Mutational analysis of a minibinder against a DUF4476 protein

The target was a DUF4476 domain-containing protein from Bacteroidota, with this sequence: MKKTILTFLIIILNLNLSFSQTKSEIDSLLNGISETENSKEITKSEQAKKIIAFGENSLTTLAEFFTDSTETKVKSECQERNLTKGEIAIIMADQIEFMPYGTLTGIQNCLLTFCKNNPNLVEYYFWAIKRDGVQNFQKKYIDWLKSDEHKKYTPLFVRKTEKEIEKQEKKKARKEKREKRRAEKNK

Its site combined helices and loops, with hydrophobic side chains lying among exposed backbone groups and charged residues. The starting binder was a three-helix protein of 68 residues: DERERFKLYLKAFRKALKKVRKYHAAGDTDSPAAIKTFDMMMYYHHEASKISADLPDLEEELWKVASS

The two are predicted to dock like this:
């Protein structure tokens, strides 16, 4: 009984520490990312890698920063302006888990060539997010995270692609094994 | 390896892009199927671009497909 109570207290304490540190650490990491010179490079920083490693469990907390309009030093050549801290948070959330831009913005044109050599295509949608209000986008994103559509769609979508990749890797491995055996015979 | 994963995502992107273009040519941008297909196309592009971000030859390949 005392061990059960201690185990329960340890679990509660760990959950509280993890949540508090995650929000505070995300804020600090976003500030660090905000010192990056070019938006094309923000995903390469050590601070960005740390946020990405937090994974899907951090998305709701990260989304709290979407409405932060603080201008940063991060220049976007494609936007011809500096990004806000909120926009950096949106880019980081998209890196953790792909954002369904069609569902969240209603924009479906294929300006995939919006910004050459910028891996953060989400910047294309910043005009729509700004037009409709970043608070509205934040709400839509958080609602989507909680939705059955997020729970069903994203896992199935990713799982199908990963199974195809695994199948191709297995085919390649078998082909390489056959070629190695043939080469040994010919020696 | 990363280059083989890129090839698979690029293939999936090309296929989804073709479907999205068919929806748009038919004037359908608002149906659940059209929206879902668009988001699927964007997912494949997103995953391919993560790989190509540091590989200039792959960046050019993705750009050519996207701009085709």
């Amino acid at each position: 009984m005392k061990k059960t109570i201690l185990t329960f207290l340890i679990i509660i304490l760990n959950l509280n520490l993890s949540f508090s540190q995650t929000k505070s650490e995300i804020d600090s990491l976003l500030n660090g990312i905000s010192e990056t010179e070019n938006s094309k490079e923000i995903t390469k920083s050590e601070q960005a890698k740390k946020i990405i490693a937090f994974g899907e469990n951090s998305l709701t907390t990260l989304a709290e920063f979407f409405t932060d309009s603080t201008e940063t030093k991060v220049k976007s050549e494609c936007q011809e302006r500096n990004l806000t801290k909120g926009e950096i948070a949106i880019i980081m959330a998209d890196q953790i888990e792909f954002m369904p831009y069609g569902t969240l913005t209603g924009i479906q044109n294929c300006l995939l060539t919006f910004c050459k050599n910028n891996p953060n295509l989400v910047e294309y949608y910043f005009w729509a997010i700004k037009r409709d209000g970043v608070q509205n986008f934040q709400k839509k994103y958080i609602d989507w995270l909680k939705s059955d559509e997020h729970k069903k769609y994203t896992p199935l979508f990713v799982r199908k692609t990963e199974k195809e990749i695994e199948k191709q890797e297995k085919k390649k491995a078998r082909k390489e094994k056959r070629e190695k055996r043939r080469a040994e015979k010919n020696k | 390896d990363e280059r083989e994963r890129f090839k698979l995502y690029l293939k999936a992107f090309r296929k989804a892009l073709k479907k999205v273009r068919k929806y748009h040519a038919a004037g359908d941008t608002d149906s659940p199927a059209a929206i879902k297909t668009f988001d699927m196309m964007m997912y494949y592009h997103h995953e391919a671009s993560k790989i190509s971000a540091d590989l200039p030859d792959l960046e050019e390949e993705l750009w050519k497909v996207a701009s085709s």

The binder's second helix lay across target Phe98, Gly102 and Leu112, flanked by the other two. All structures and effects described here came from computation, and none from experiment. Each mutant was made from, and compared with, the best design so far, called the baseline.

The first mutant had serine in place of His46 and glutamine in place of Trp63, and here predicted binding fell. In the second helix, His46 had hydrogen-bonded to the side chain and backbone of target Asp94, whereas the short serine kept only the contact with target Phe98. In the third helix, glutamine merely grazed target Thr113 and Lys116, where the broad indole had rested. Either loss could have been responsible.

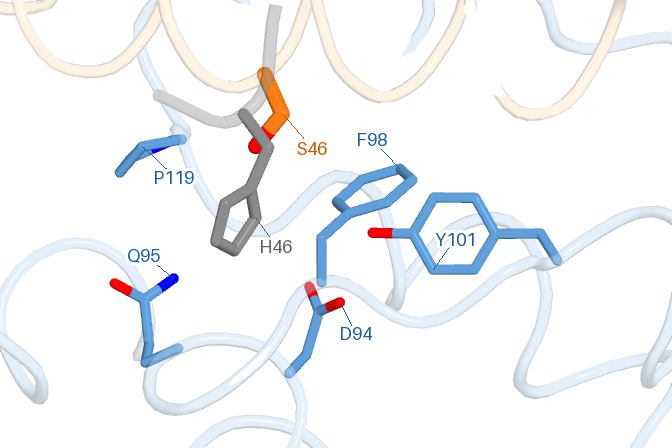
Serine in place of His46 near target Asp94 and Phe98, with the old side chain gray, the new one orange and target residues blue. The close-ups each come from a single predicted structure, whose polar contacts are dashed; the discussion ignores those that don't recur across predictions.

What histidine in place of Asp30 and valine in place of Ile35 did to predicted binding was leave it about as it was. Loop position 30 made little contact in either form. Valine, β-branched like isoleucine, stayed against target Gly102 and also met Thr103, so the smaller side chain seemed sufficient. The baseline was retained.

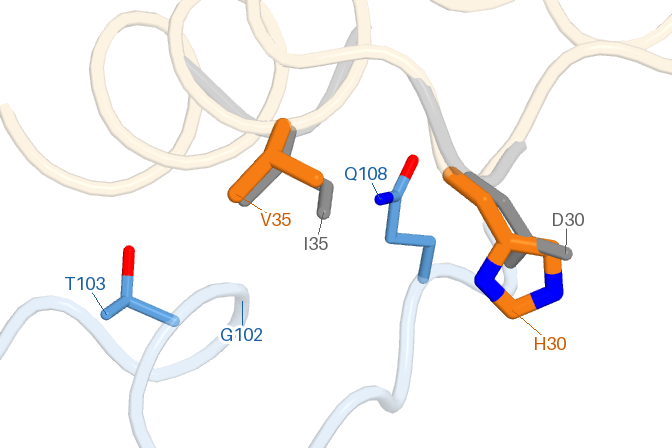
Valine in place of Ile35 and histidine in place of Asp30, with target Gly102, Thr103 and Gln108.

The binder with isoleucine in place of Leu8 and glutamate in place of Tyr43 was a stronger predicted hit than the baseline. Tyr43 had lain against target Phe98, Phe157 and Val158. Glutamate still touched Phe98, but added hydrogen bonds to target Tyr153 and the Leu156 backbone, and a salt bridge to Arg159. In the first helix, residue 8 moved from target Ile165 and Gln168 to Glu164. The carboxylate's new partners offered a plausible explanation, although neither mutation was tested alone. Both entered the baseline.

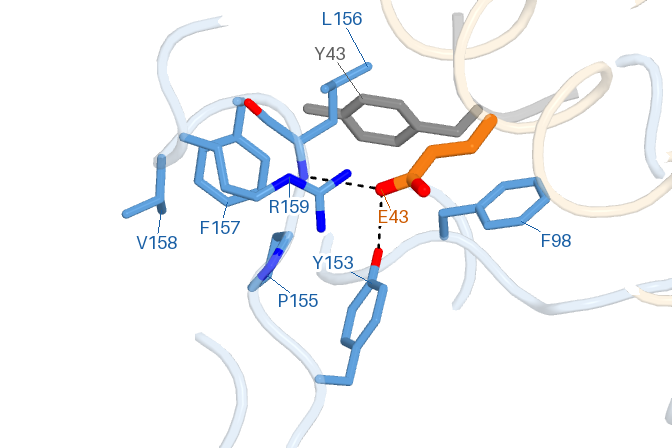
Glutamate in place of Tyr43, with target Phe98, Tyr153, Leu156 and Arg159.

Phenylalanine in place of Glu43, with alanine in place of Ser49, was expected to leave the complex about as stable. The ring gave up glutamate's polar bonds and lay against target Phe98, Phe157 and Val158, while alanine settled on target Pro119. Nonpolar contact, together with new salt bridges from the first helix, may have offset the loss. Neither mutation was kept.

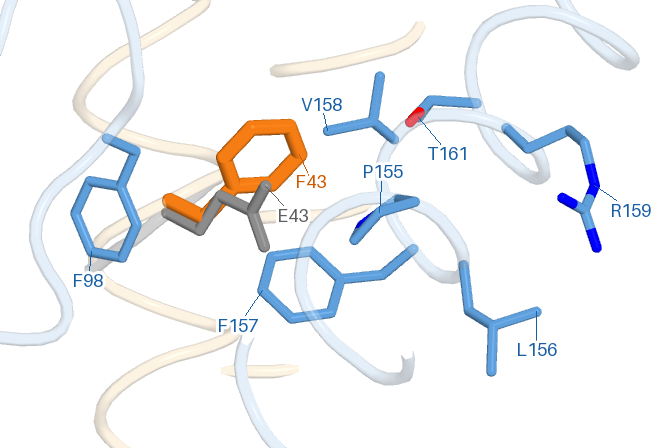
Phenylalanine in place of Glu43, with target Phe98, Phe157 and Val158.

Aspartate in place of Glu4 and leucine in place of Ile35 yielded a looser predicted binder. Aspartate, one methylene shorter, lost the salt bridge to target Lys167. Leucine touched target Gly102 and Gln108 just as isoleucine had. The lost charge pair was the more visible cause, though a poorer fit of leucine could not be excluded.

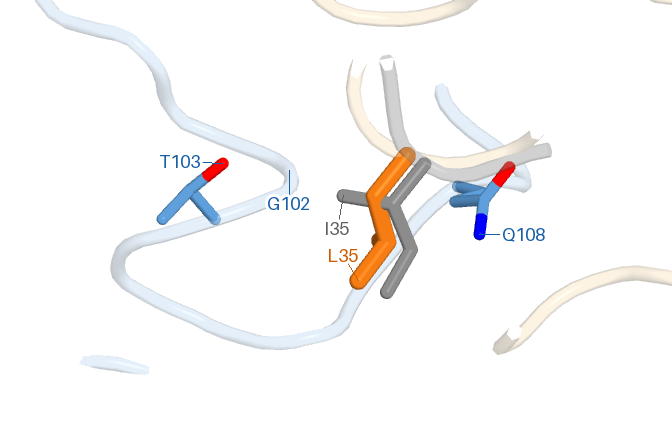
Leucine in place of Ile35, with target Gly102, Thr103 and Gln108.

Predicted affinity for the mutant with lysine in place of both Arg5 and Glu59 stayed about the same. Residue 5 exchanged a salt bridge with target Glu164 for contact with Phe157, which binder Ile8 and Tyr9 also engaged. Residue 59 only brushed target Asn117 with either charge, suggesting that it mattered little. The baseline stood.

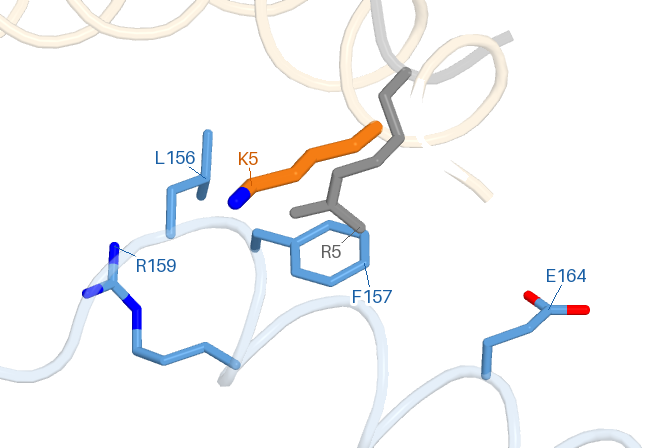
Lysine in place of Arg5, with target Phe157 and Glu164.

Isoleucine in place of Met42 and tyrosine in place of Trp63 lowered predicted binding. Flexible Met42 had reached among target Phe98, Tyr101, Cys110, Leu112 and Leu121, and the shorter, branched isoleucine missed Cys110 and Leu112. Tyrosine preserved the contacts with target Thr113 and Lys116. This pointed toward position 42, without isolating it.

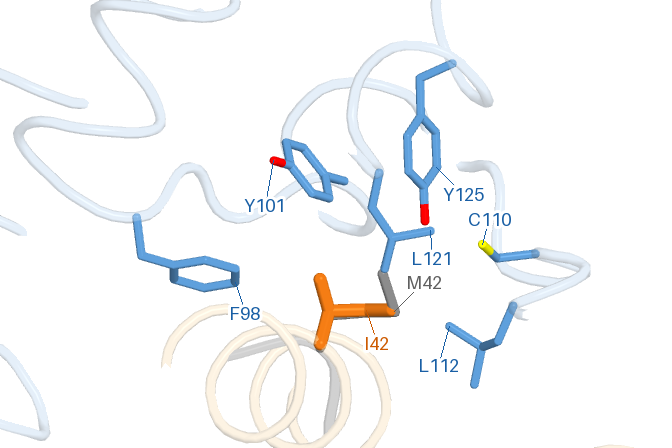
Isoleucine in place of Met42, with target Phe98, Tyr101, Cys110 and Leu112.

What methionine in place of Glu43 and arginine in place of Glu47 did to modelled binding was weaken it. Methionine touched target Phe98 and Val158 but could not reproduce the carboxylate's bonds. Arginine formed a salt bridge with target Glu162, giving up the contacts of Glu47 with target Leu156 and Phe157. The new charge pair apparently did not repay these losses.

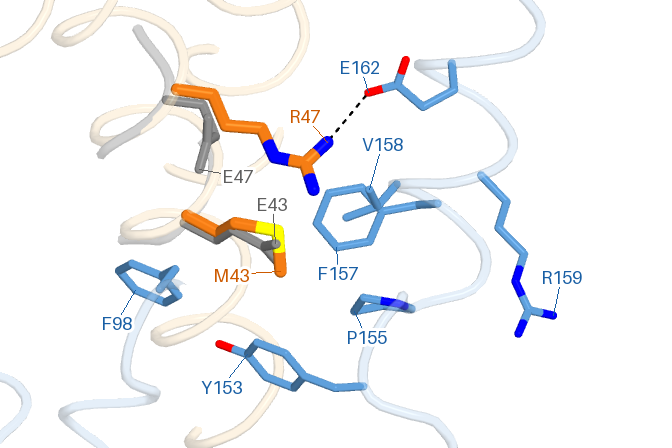
Methionine in place of Glu43 and arginine in place of Glu47, with target Phe98, Val158 and Glu162.

The binder with serine in place of Tyr9 and tryptophan in place of Glu43 was a weaker predicted hit than the baseline. Serine lost the tyrosine's contact with target Leu156, and tryptophan, for all its size, retained only target Phe98. Binder His46 and Lys50 also lost hydrogen bonds, perhaps because the bulky indole disturbed the seating of the second helix.

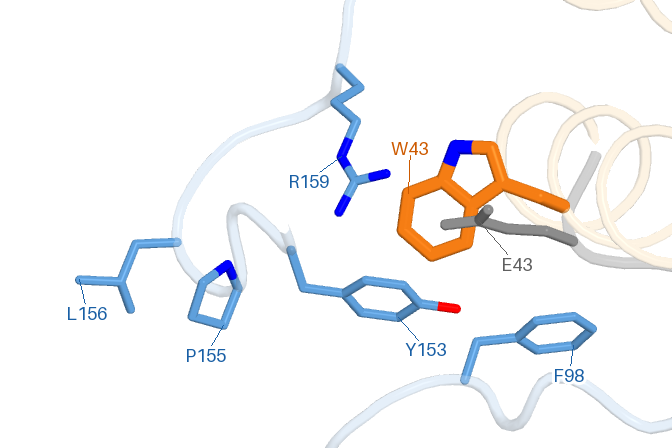
Tryptophan in place of Glu43, with target Phe98, Tyr153 and Arg159.

Phenylalanine in place of Glu4 and glutamate in place of Arg5 were expected to leave the strength of the complex essentially unchanged. The salt bridges to target Lys167 and Glu164 disappeared, but the ring leaned on Glu164 and the new glutamate paired with target Lys160. This highly charged stretch of the target seemed to offer alternative partners. The pair was not carried forward.

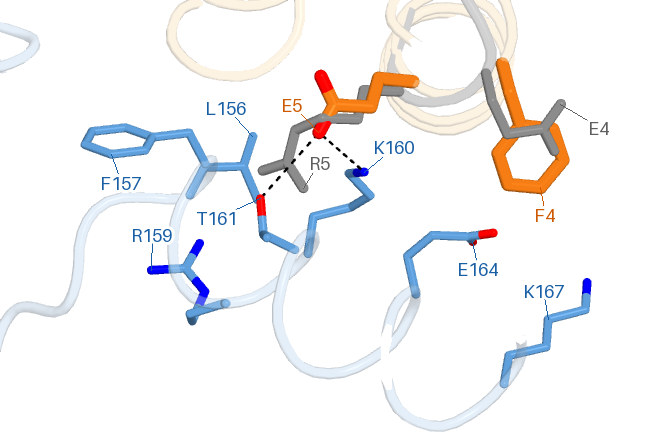
Glutamate in place of Arg5 and phenylalanine in place of Glu4, with target Lys160, Glu164 and Lys167.

Serine in place of Ala34 and leucine in place of Ala66 yielded a binder computed to be roughly equivalent to the baseline. The serine hydroxyl hydrogen-bonded to target Gln108, which alanine had scarcely reached. Residue 66 shifted from target Leu112 to Phe114, and binder Phe13 and Met42 also lost touch with Leu112. Gain and loss may have cancelled, and the baseline remained.

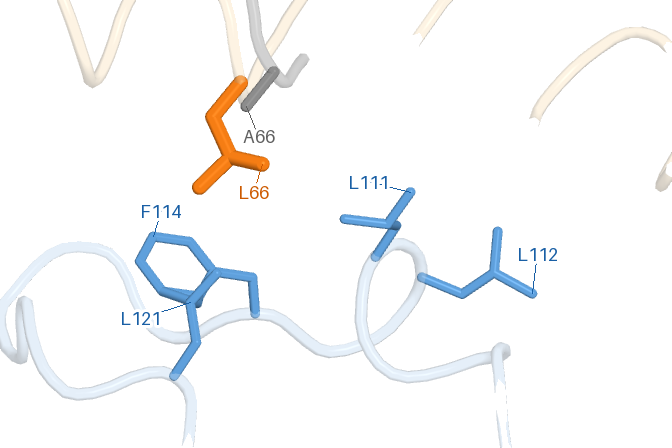
Leucine in place of Ala66, with target Leu112 and Phe114.

Predicted affinity for the mutant with serine in place of Ala34 and leucine in place of His45 went up. Serine again bonded to target Gln108. Histidine had touched only target Leu121, whereas leucine spanned Leu112 and Leu121, although binder Met42 relinquished both. An aliphatic side chain probably suited these leucines better than a polar imidazole, but the serine could have shared the credit. Both mutations joined the baseline.

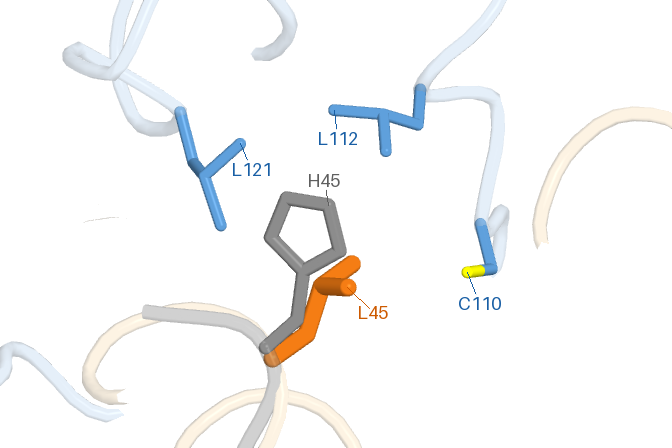
Leucine in place of His45, with target Cys110, Leu112 and Leu121.

In this background, valine in place of Ile35 and phenylalanine in place of Glu43 kept predicted binding steady. Valine preserved the contacts with target Gly102 and Thr103. Phenylalanine again traded polar bonds for target Phe157 and Val158, while binder Arg5 and Ile8 picked up target Ile165. The exchange appeared even and was not adopted.

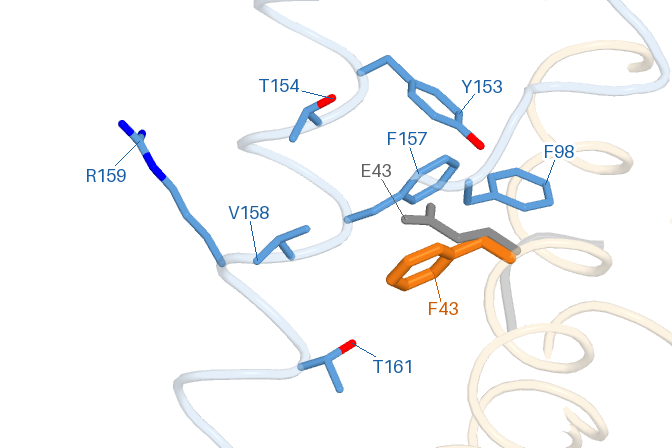
Phenylalanine in place of Glu43, with target Phe98, Tyr153, Phe157 and Val158.

What phenylalanine in place of Glu43 and alanine in place of Ser49 did to the newer baseline was leave its predicted binding much the same. The ring met target Phe98 and Phe157, while alanine, like serine, only skimmed target Pro119 and Leu121. Aromatic packing thus seemed a workable substitute for glutamate's bonds, but the baseline was kept.

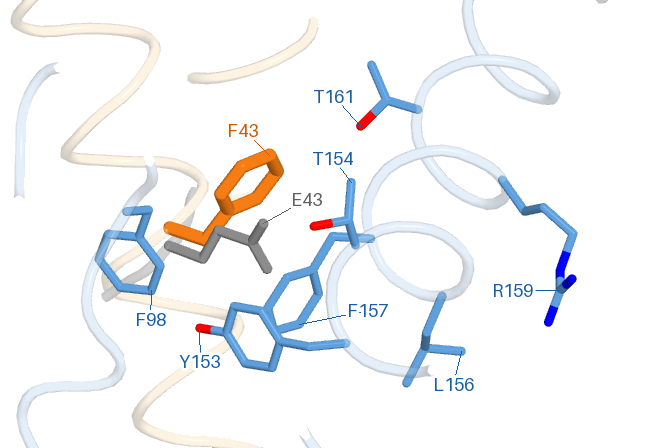
Phenylalanine in place of Glu43, with target Phe98, Phe157 and Arg159.

The binder with methionine in place of Glu43 and arginine in place of Lys50 was a weaker predicted hit. Glutamate's polar bonds vanished, and arginine failed to keep lysine's hydrogen bond to the backbone of target Gln95. Methionine touched target Phe98 and Phe157, as phenylalanine had, so either a flat ring filled that space better or the loss at position 50 mattered.

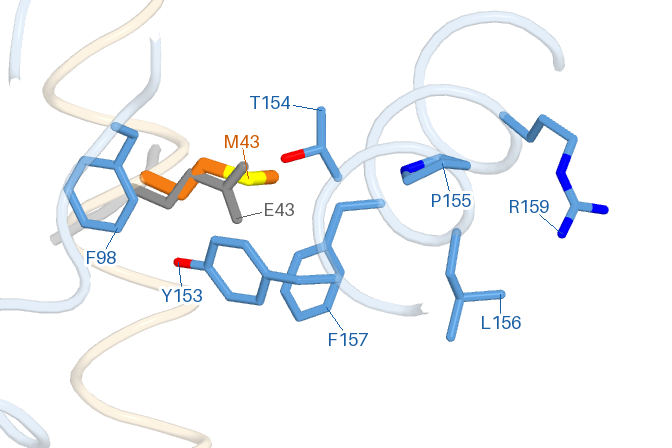
Methionine in place of Glu43, with target Phe98, Tyr153 and Phe157.

Alanine in place of Lys18 and valine in place of Ile35 were expected to leave the complex about as strong. Position 18, in the first helix, had no lasting contact with the target before or after, and valine once more covered target Gly102 and Thr103 as isoleucine did. Neither was retained.

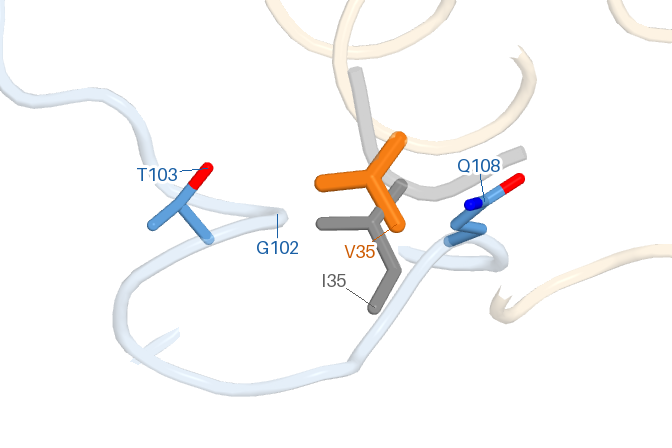
Valine in place of Ile35, with target Gly102, Thr103 and Gln108.

Phenylalanine in place of Tyr44 and tryptophan in place of Ser49 yielded a looser predicted binder. Without its hydroxyl, residue 44 no longer held target Leu156. Tryptophan reached much farther than serine, lying against target Asn118, Pro119 and Leu121 and bonding to the Asn118 backbone, yet binder Arg5 and Ile8 lost contacts elsewhere. The contacts did not reveal which mutation was at fault.

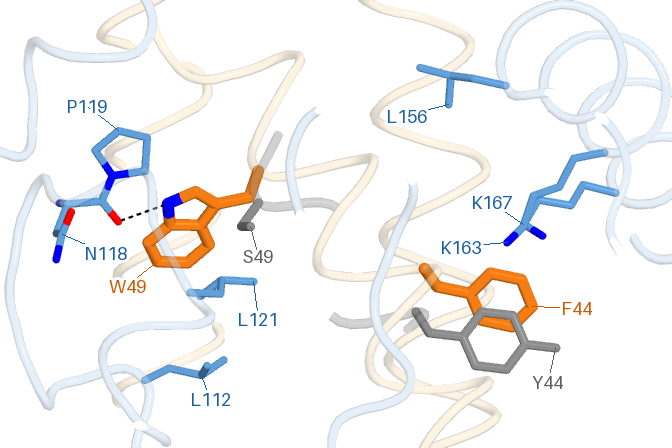
Tryptophan in place of Ser49 and phenylalanine in place of Tyr44, with target Asn118, Pro119, Leu121 and Leu156.

The best design overall carried Ile8, Ser34, Glu43 and Leu45. It had a confidently modelled interface and was predicted to bind far better than the starting binder. Its sequence was: DERERFKIYLKAFRKALKKVRKYHAAGDTDSPASIKTFDMMMEYLHEASKISADLPDLEEELWKVASS

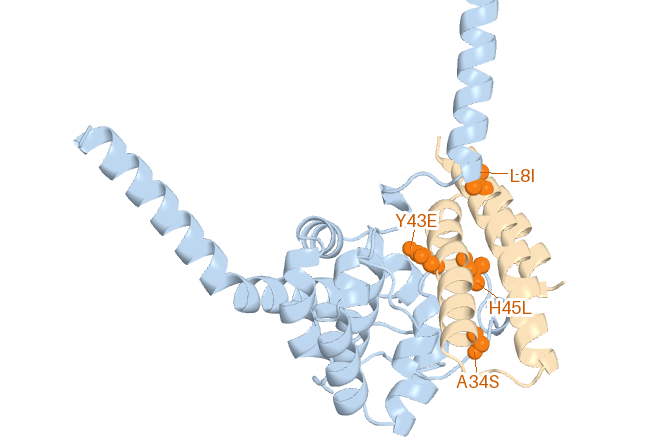
The whole final complex, with the target pale blue, the binder pale orange and side chains that differ from the start as orange spheres.

The predictions favored an interface carried by the binder's second helix. Its polar positions called for well-placed hydrogen bonds: Ser34 to target Gln108, His46 to target Asp94, Lys50 to the backbone of target Gln95, and Glu43 to target Tyr153 and Leu156, with a salt bridge to Arg159. Phenylalanine served comparably at 43. The nonpolar positions suited isoleucine or valine at 35, flexible methionine at 42 and leucine at 45. Binder Phe38 and Asp39 held the region around target Gly102 but were never varied. On the flanks, the favored design set Ile8 against target Glu164 and Trp63 against target Thr113 and Lys116.

Because mutations came in pairs, the warnings remained inferences. The predictions argued against methionine or tryptophan at binder position 43, isoleucine at 42, and shortening side chains that reached the target, as at 4, 9 and 46. They also disfavored tryptophan at 49 combined with phenylalanine at 44, where added local contact came with losses across the rest of the interface.